Interviewer: Which surface of the bacterial Tn5 transposase does this minibinder cover?

The target sequence is: MSVIAWRIFFITLVARESPNLPCTFLLANEEWNVLYTKIHHTKHYPETPPTIRETVKWIAQLGGFLARKNDGEPGPITLWRGWKRLIDLAEGWNLALS

The 93-residue starting binder is: SYNPATMSESEMRALARETVPEARRELAAEAGEAAGEEGLSPAERSQRTQLITVKAMLKVREKLMASGEEAMEAVSEKWFRRMFMIAKDVVNQ

A model of the two together, with the target as the first chain:
């Protein structure tokens, strides 16, 4: 629980303070690759790692946030759900590669 | 022994003063040939400052983990945000 809370606080705050930093400062390569694959349905990854801003948005989508016109920002529960799903997907990804 | 539930801002600043130099040394070692910050654009200097802050916060996490699970469980969003801003201030000084 506290490990997930730290990562959510960290990525959320960095998204506010330095949204254009590459996500690789906070995510392992397999984590952002899995996230990208799940969201975009492709393994043709960009040459430049996605930004923190993009990553927070996609994690929220994984947690069920639809980002409709008047939805505002994703809440903490949605980010927690998205993060848990991402961790599970990354573990499954690593298992399939072994 | 660090505990977010009881730490004063003075203690949080001391933690930042401990972790920021560690983060600077780690970044310098990774850069290798970057003998200095000469030749960096303002944007590159800003990115470097942001990177040091992020690395320092990762080292804060390590020190809290070393203090025990109770320290990690005491981390709140309010405490985290304040600690991050303190670290950023230390990096900029």
């Amino acid at each position: 629980m506290s490990v997930i809370a730290w990562r959510i606080f960290f990525i959320t705050l960095v998204a506010r303070e330095s949204p254009n930093l590459p996500c690789t400062f906070l995510l392992a390569n397999e984590e952002w690759n899995v996230l990208y694959t799940k969201i975009h349905h492709t393994k043709h990854y960009p040459e430049t790692p996605p930004t923190i801003r993009e990553t927070v948005k996609w994690i929220a989508q994984l947690g069920g946030f639809l980002a409709r016109k008047n939805d505002g920002e994703p809440g903490p529960i949605t980010l927690w759900r998205g993060w848990k799903r991402l961790i599970d997907l990354a573990e499954g990804w690593n298992l399939a590669l072994s | 022994s660090y505990n977010p539930a009881t730490m004063s801002e003075s203690e949080m600043r001391a933690l930042a003063r401990e972790t920021v130099p560690e983060a600077r040394r780690e970044l310098a070692a990774e850069a290798g040939e970057a003998a200095g910050e000469e030749g960096l654009s303002p944007a590159e200097r800003s990115q470097r400052t942001q990177l040091i802050t992020v690395k320092a916060m990762l080292k804060v996490r390590e020190k809290l983990m070393a203090s025990g699970e109770e320290a990690m469980e005491a981390v709140s969003e309010k405490w985290f945000r304040r600690m991050f801003m303190i670290a950023k201030d230390v990096v900029n000084q």

Designer: A largely hydrophobic one. Target residues Trp6, Phe9, Phe10 and Leu13 line one face of a helix that continues to Arg16 and Glu17. A loop carrying Ser18, Asn20 and Leu21 then leads to Phe25 and Leu26. The binder covers this mainly with its second and fourth helices. All the structures and outcomes here are computed predictions about that interface, with nothing measured.

Interviewer: Each candidate is compared with the baseline, the best design so far. How does L51Q fare, replacing a second-helix leucine that rests against target Phe25?

Designer: It is favored by the calculation and becomes the baseline. Gln51 keeps that contact and reaches target Leu21, which binder Val54 now also touches. A longer, more flexible side chain may span this patch better.

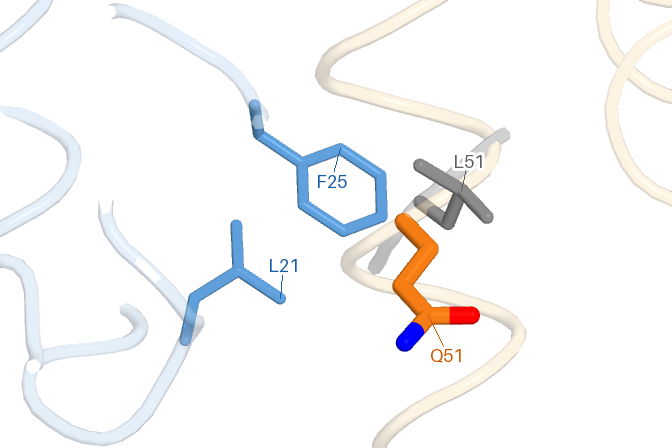
L51Q, with the old side chain in gray, the new one in orange, and target Leu21 and Phe25 in blue. Each close-up shows one of several predicted models, with close polar atoms joined by dashes; a bond that most other predictions lack is treated as absent in the text.

Interviewer: Arg81, in the binder's fourth helix, only grazes target Leu13. What happens with R81S?

Designer: The calculation disfavors it, so arginine stays. Serine grazes the same leucine, and the contacts do not explain the loss.

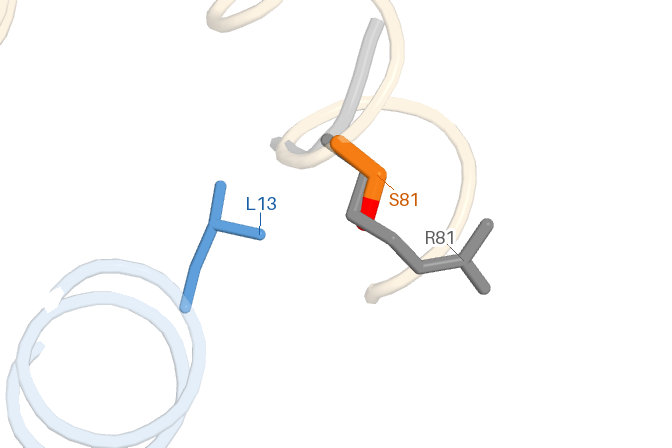
R81S beside target Leu13.

Interviewer: And R61P, where the binder's second helix meets target Trp6?

Designer: That replacement is strongly disfavored and is dropped. The binder can no longer be placed reliably on the target. Proline lacks the backbone hydrogen-bond donor that a helix needs, so it probably distorts this one.

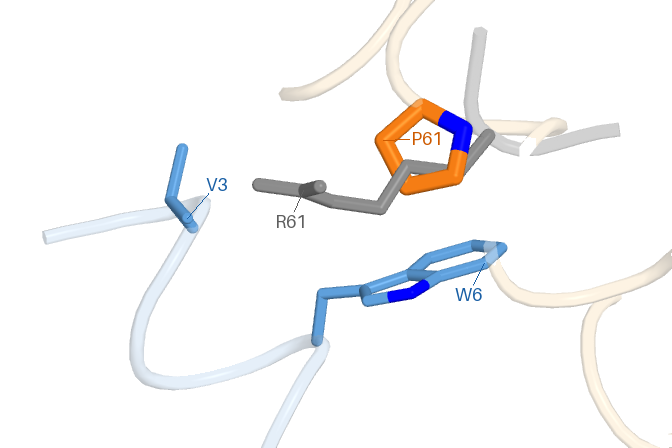
R61P with target Val3 and Trp6.

Interviewer: What about R81N, at the binder arginine that brushes target Leu13?

Designer: The calculation is indifferent, and the baseline stands. Asparagine makes only glancing contact with target Leu13 and Arg16. Binder Leu64 loses touch with target Trp6, at no apparent net cost.

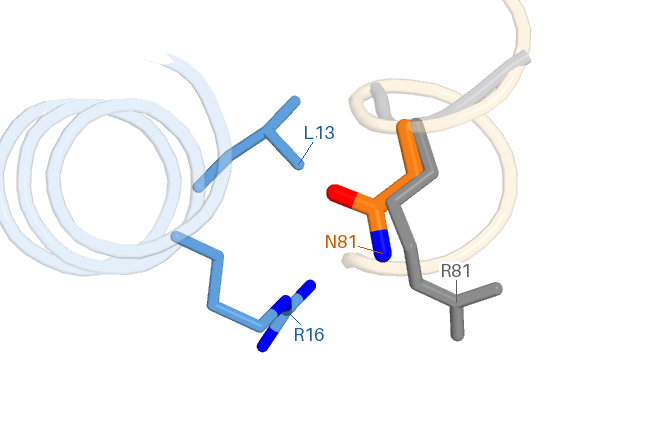
R81N near target Leu13 and Arg16.

Interviewer: Binder Gln50, in the second helix, lies against target Ser18 and hydrogen-bonds to it. What does Q50H do?

Designer: It is disfavored by the calculation, so glutamine remains. Histidine keeps the hydrogen bond and adds contact with target Glu17, but binder Val54 parts from target Leu21. The rigid ring may disturb the fit along the target's loop.

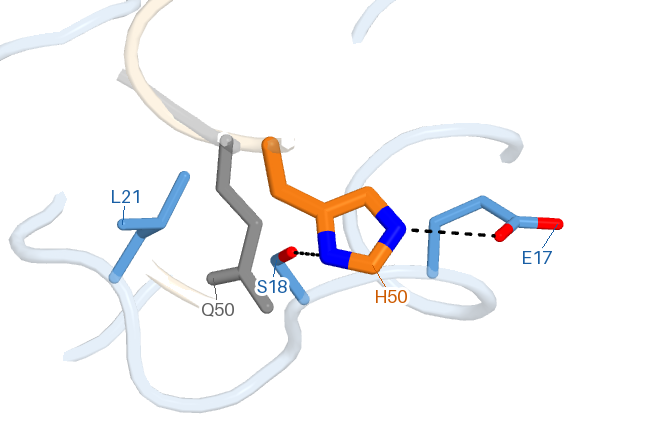
Q50H with target Glu17, Ser18 and Leu21.

Interviewer: E77D shortens a fourth-helix glutamate that touches target Phe9. How does it compare?

Designer: The calculation disfavors this candidate, and it is set aside. Aspartate still reaches that ring, but the salt bridge between binder Lys88 and target Glu17 disappears. Aspartate suits helices less well than glutamate, so it may unsettle the helix that carries both binder residues.

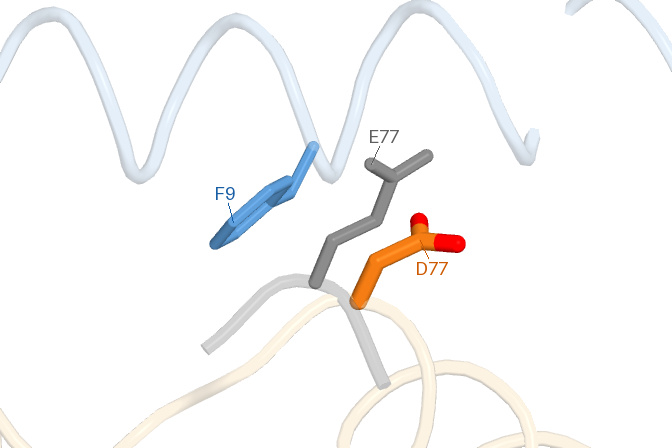
E77D beside target Phe9.

Interviewer: Binder Gln47, in the second helix, has no consistent target partner in this baseline. What comes of Q47M?

Designer: It is strongly favored by the calculation and joins L51Q in the baseline. Met47 lies against Asn20 in the target's loop. Its flexible, nonpolar side chain probably settles there more readily than an amide, which is costly to take out of water.

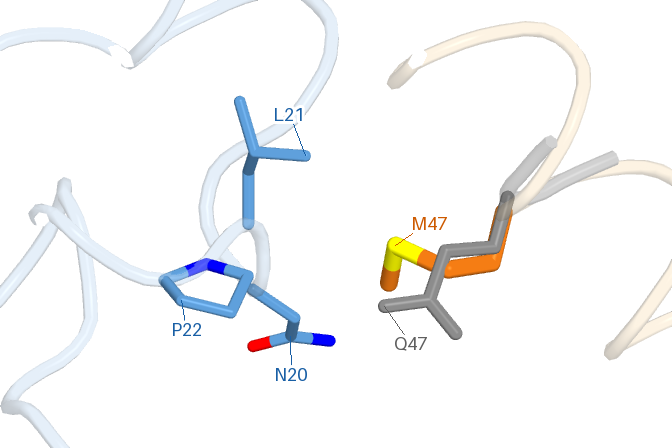
Q47M with target Asn20, Leu21 and Pro22.

Interviewer: Phe80, in the binder's fourth helix, sits among target Trp6, Phe9, Phe10 and Leu13. What is the verdict on F80M?

Designer: The calculation favors it, and it is carried forward. Met80 keeps all those partners and adds target Met1, whose backbone now hydrogen-bonds with the backbones of binder Met72, Glu73 and Val75. Some contacts go: binder Val54 with target Phe25, binder Leu64 with target Trp6, and binder Val75 with target Phe9. Trading a rigid ring for a pliable chain may make room for the target's amino terminus.

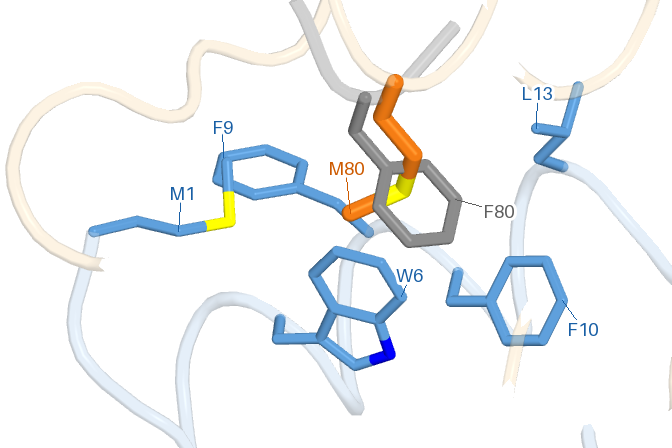
F80M among target Met1, Trp6, Phe9, Phe10 and Leu13.

Interviewer: The binder's first helix reaches target Phe25 through Leu27. How does L27M do?

Designer: It comes out about level, so leucine is retained. Met27 finds no lasting partner, and binder Met80 loses target Leu13. The leucine's contact seems to contribute little.

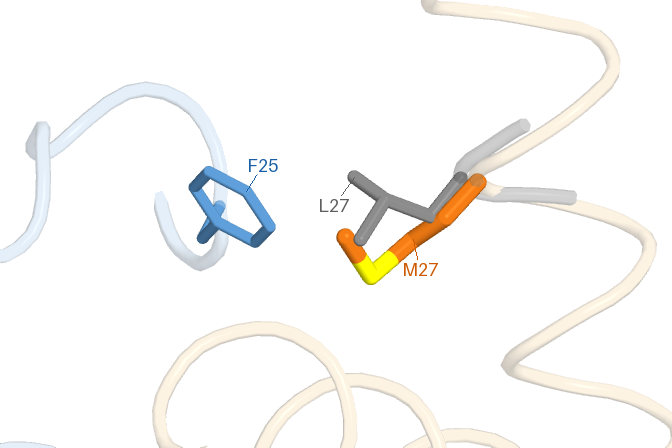
L27M near target Phe25.

Interviewer: In this baseline, binder Arg81 lies close to target Arg16, another positive charge. What does R81A bring?

Designer: No appreciable change, and it is not adopted. Alanine just skims target Leu13, while binder Met85 loses contact with target Glu17. Any repulsion between the arginines may be weak, or its relief may be offset.

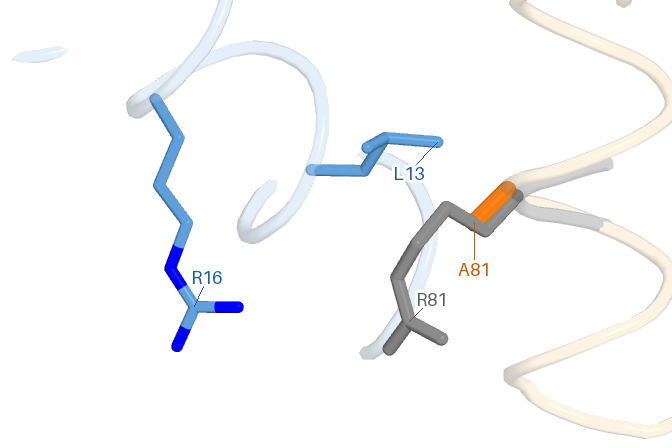
R81A with target Leu13 and Arg16.

Interviewer: And M57L, where the binder's second helix presses against target Trp6 and Phe10?

Designer: The calculation has no preference, so methionine stays. Leucine touches both rings too, suggesting that either hydrophobic side chain can fill this space.

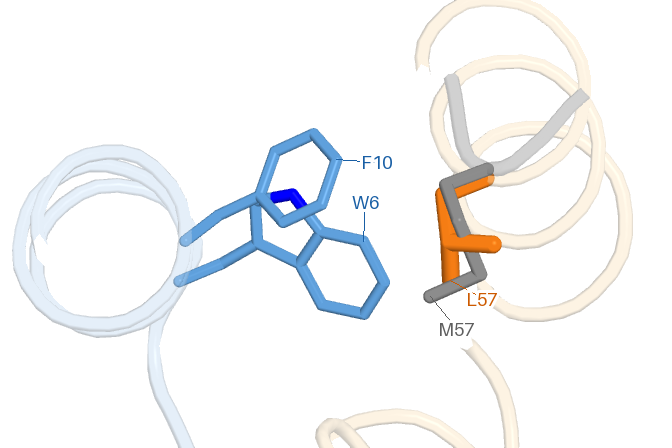
M57L beside target Trp6 and Phe10.

Interviewer: Binder Phe84, in the fourth helix, contacts target Phe10, Leu13 and Glu17. What follows from F84Y?

Designer: The result is neutral, leaving the baseline alone. Tyrosine has the same partners, so the ring probably does the work and the hydroxyl adds little.

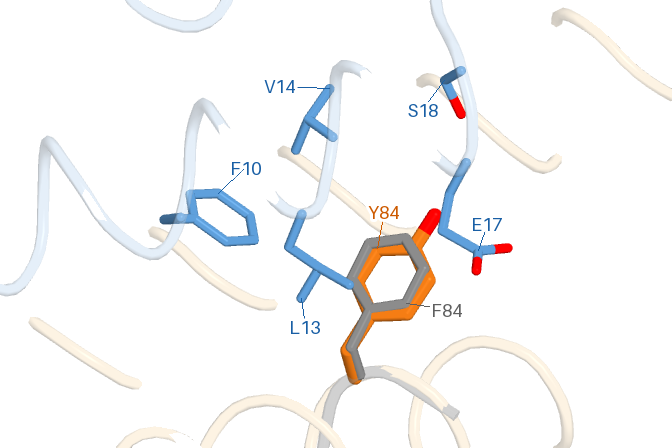
F84Y with target Phe10, Leu13, Val14, Glu17 and Ser18.

Interviewer: L58Q replaces a second-helix leucine that touches target Phe10 and Leu26. How is that judged?

Designer: As roughly equal, and leucine is kept. Gln58 only brushes target Trp6, Phe10, Phe25 and Leu26, while binder Arg81 settles against target Leu13. That gain might compensate, or a snug fit here may be dispensable.

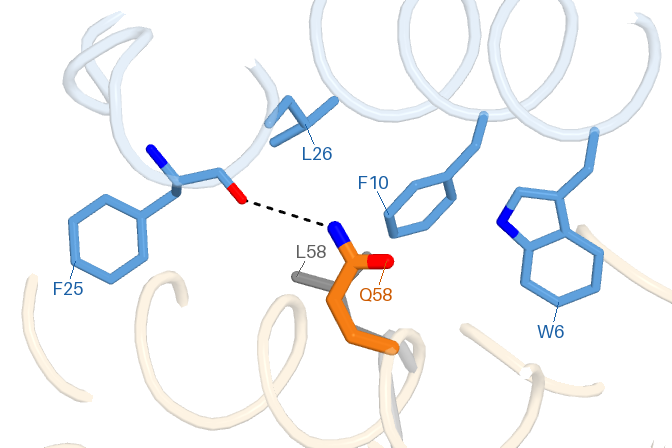
L58Q among target Trp6, Phe10, Phe25 and Leu26.

Interviewer: What about Q50S, at the binder glutamine that hydrogen-bonds to target Ser18?

Designer: It is neither favored nor disfavored, so the baseline holds. Serine gives up the surrounding contact but preserves the bond. Taken with histidine, this suggests that the site accepts a small or flexible polar group more easily than a ring, although the baselines differ.

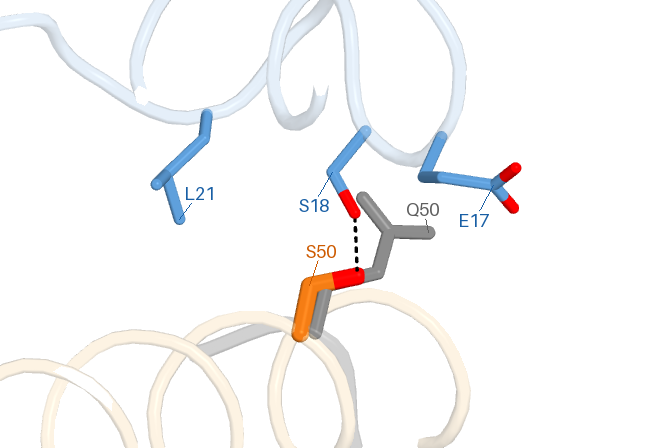
Q50S with target Glu17, Ser18 and Leu21.

Interviewer: Binder Arg61 leans on target Trp6 and now sits near the positive charge of target Arg7. How does R61K fare?

Designer: The calculation rates it about the same, and arginine remains. Lysine still covers the tryptophan. Unlike proline, both residues offer a long, helix-compatible side chain, which is plausibly what matters.

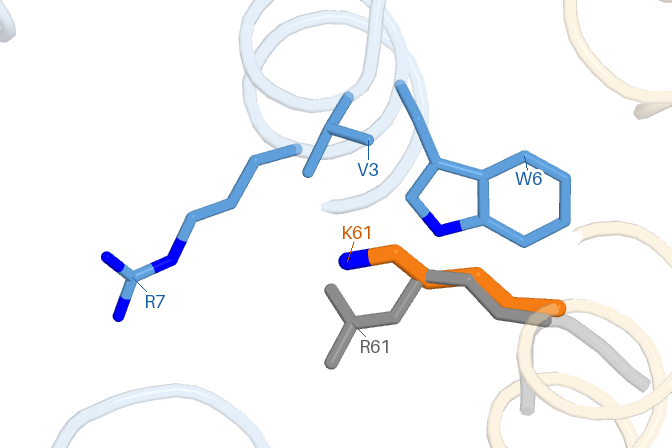
R61K near target Val3, Trp6 and Arg7.

Interviewer: Binder Gln51 spans target Leu21 and Phe25. What happens with Q51M?

Designer: This candidate roughly ties with the baseline and is not kept. Methionine holds both contacts, while target Phe25 gains binder Val54 and loses binder Leu27. Polarity therefore seems unlikely to explain glutamine's advantage over leucine.

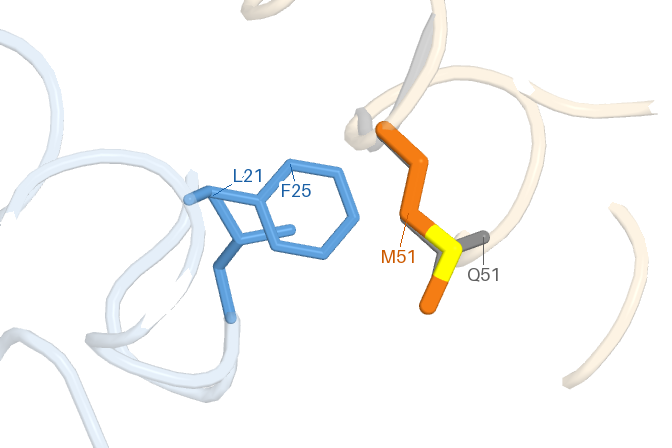
Q51M beside target Leu21 and Phe25.

Interviewer: And Q51E, putting a negative charge where that glutamine meets target Leu21 and Phe25?

Designer: The calculation sees little difference, so glutamine stays. Glutamate touches the same pair. Reach appears to matter more here than charge.

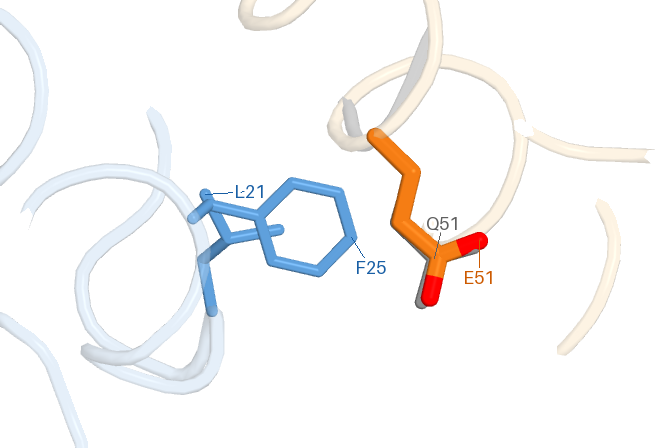
Q51E beside target Leu21 and Phe25.

Interviewer: How does R81V compare, replacing the binder arginine near target Arg16?

Designer: It is about even, and the baseline is unchanged. Valine makes firmer contact with target Leu13 without any evident benefit, perhaps because this position lies at the rim of the interface.

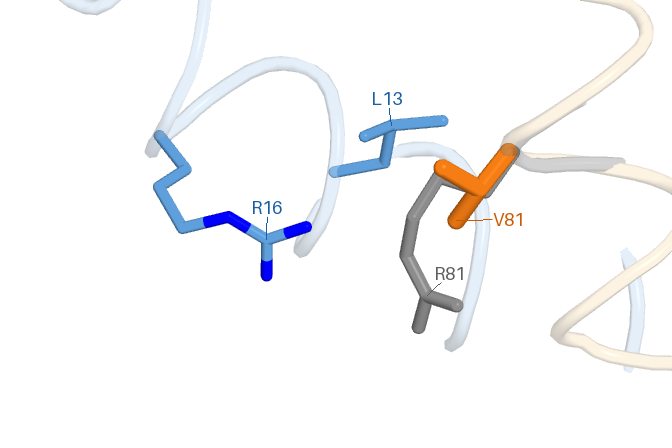
R81V with target Leu13 and Arg16.

Interviewer: Which design is best overall?

Designer: The one carrying Q47M/L51Q/F80M. It is strongly favored by the calculation over the start, and its interface is predicted with confidence.

Its sequence is: SYNPATMSESEMRALARETVPEARRELAAEAGEAAGEEGLSPAERSMRTQQITVKAMLKVREKLMASGEEAMEAVSEKWMRRMFMIAKDVVNQ

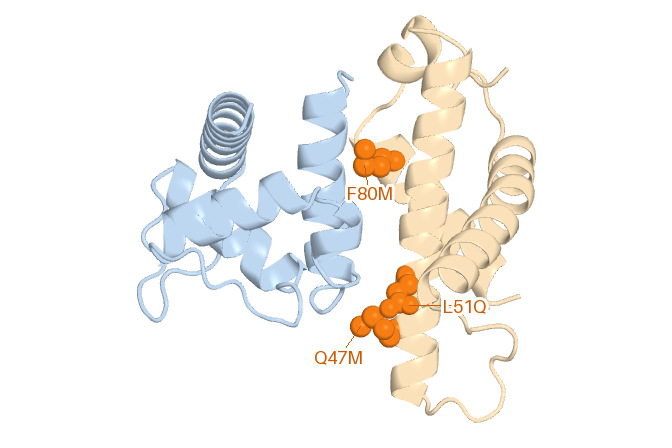
The whole final complex, with the target in pale blue, the binder in pale orange and the Q47M/L51Q/F80M side chains as orange spheres.

Interviewer: What does this target want from a binder?

Designer: The predictions favor hydrophobic cover over target Trp6, Phe9, Phe10 and Leu13. On the binder, that means methionine over phenylalanine at 80, methionine or leucine at 57, phenylalanine or tyrosine at 84, and arginine or lysine at 61 to lie along the tryptophan. Binder Val54 and Leu58 complete this face, though glutamine is tolerated at 58, and the binder's backbone at 72, 73 and 75 holds target Met1.

Along the target's loop and Phe25, the predictions favor methionine at binder position 47, the largest single gain. They also prefer a long, flexible side chain at 51, whether glutamine, methionine or glutamate, and accept glutamine or serine at 50 for the hydrogen bond to target Ser18.

They weigh most heavily against proline at binder position 61, and also against histidine at 50, aspartate at 77 and serine at 81. Asparagine, alanine and valine are tolerated at 81, but removing the charge there brings no predicted gain in binding.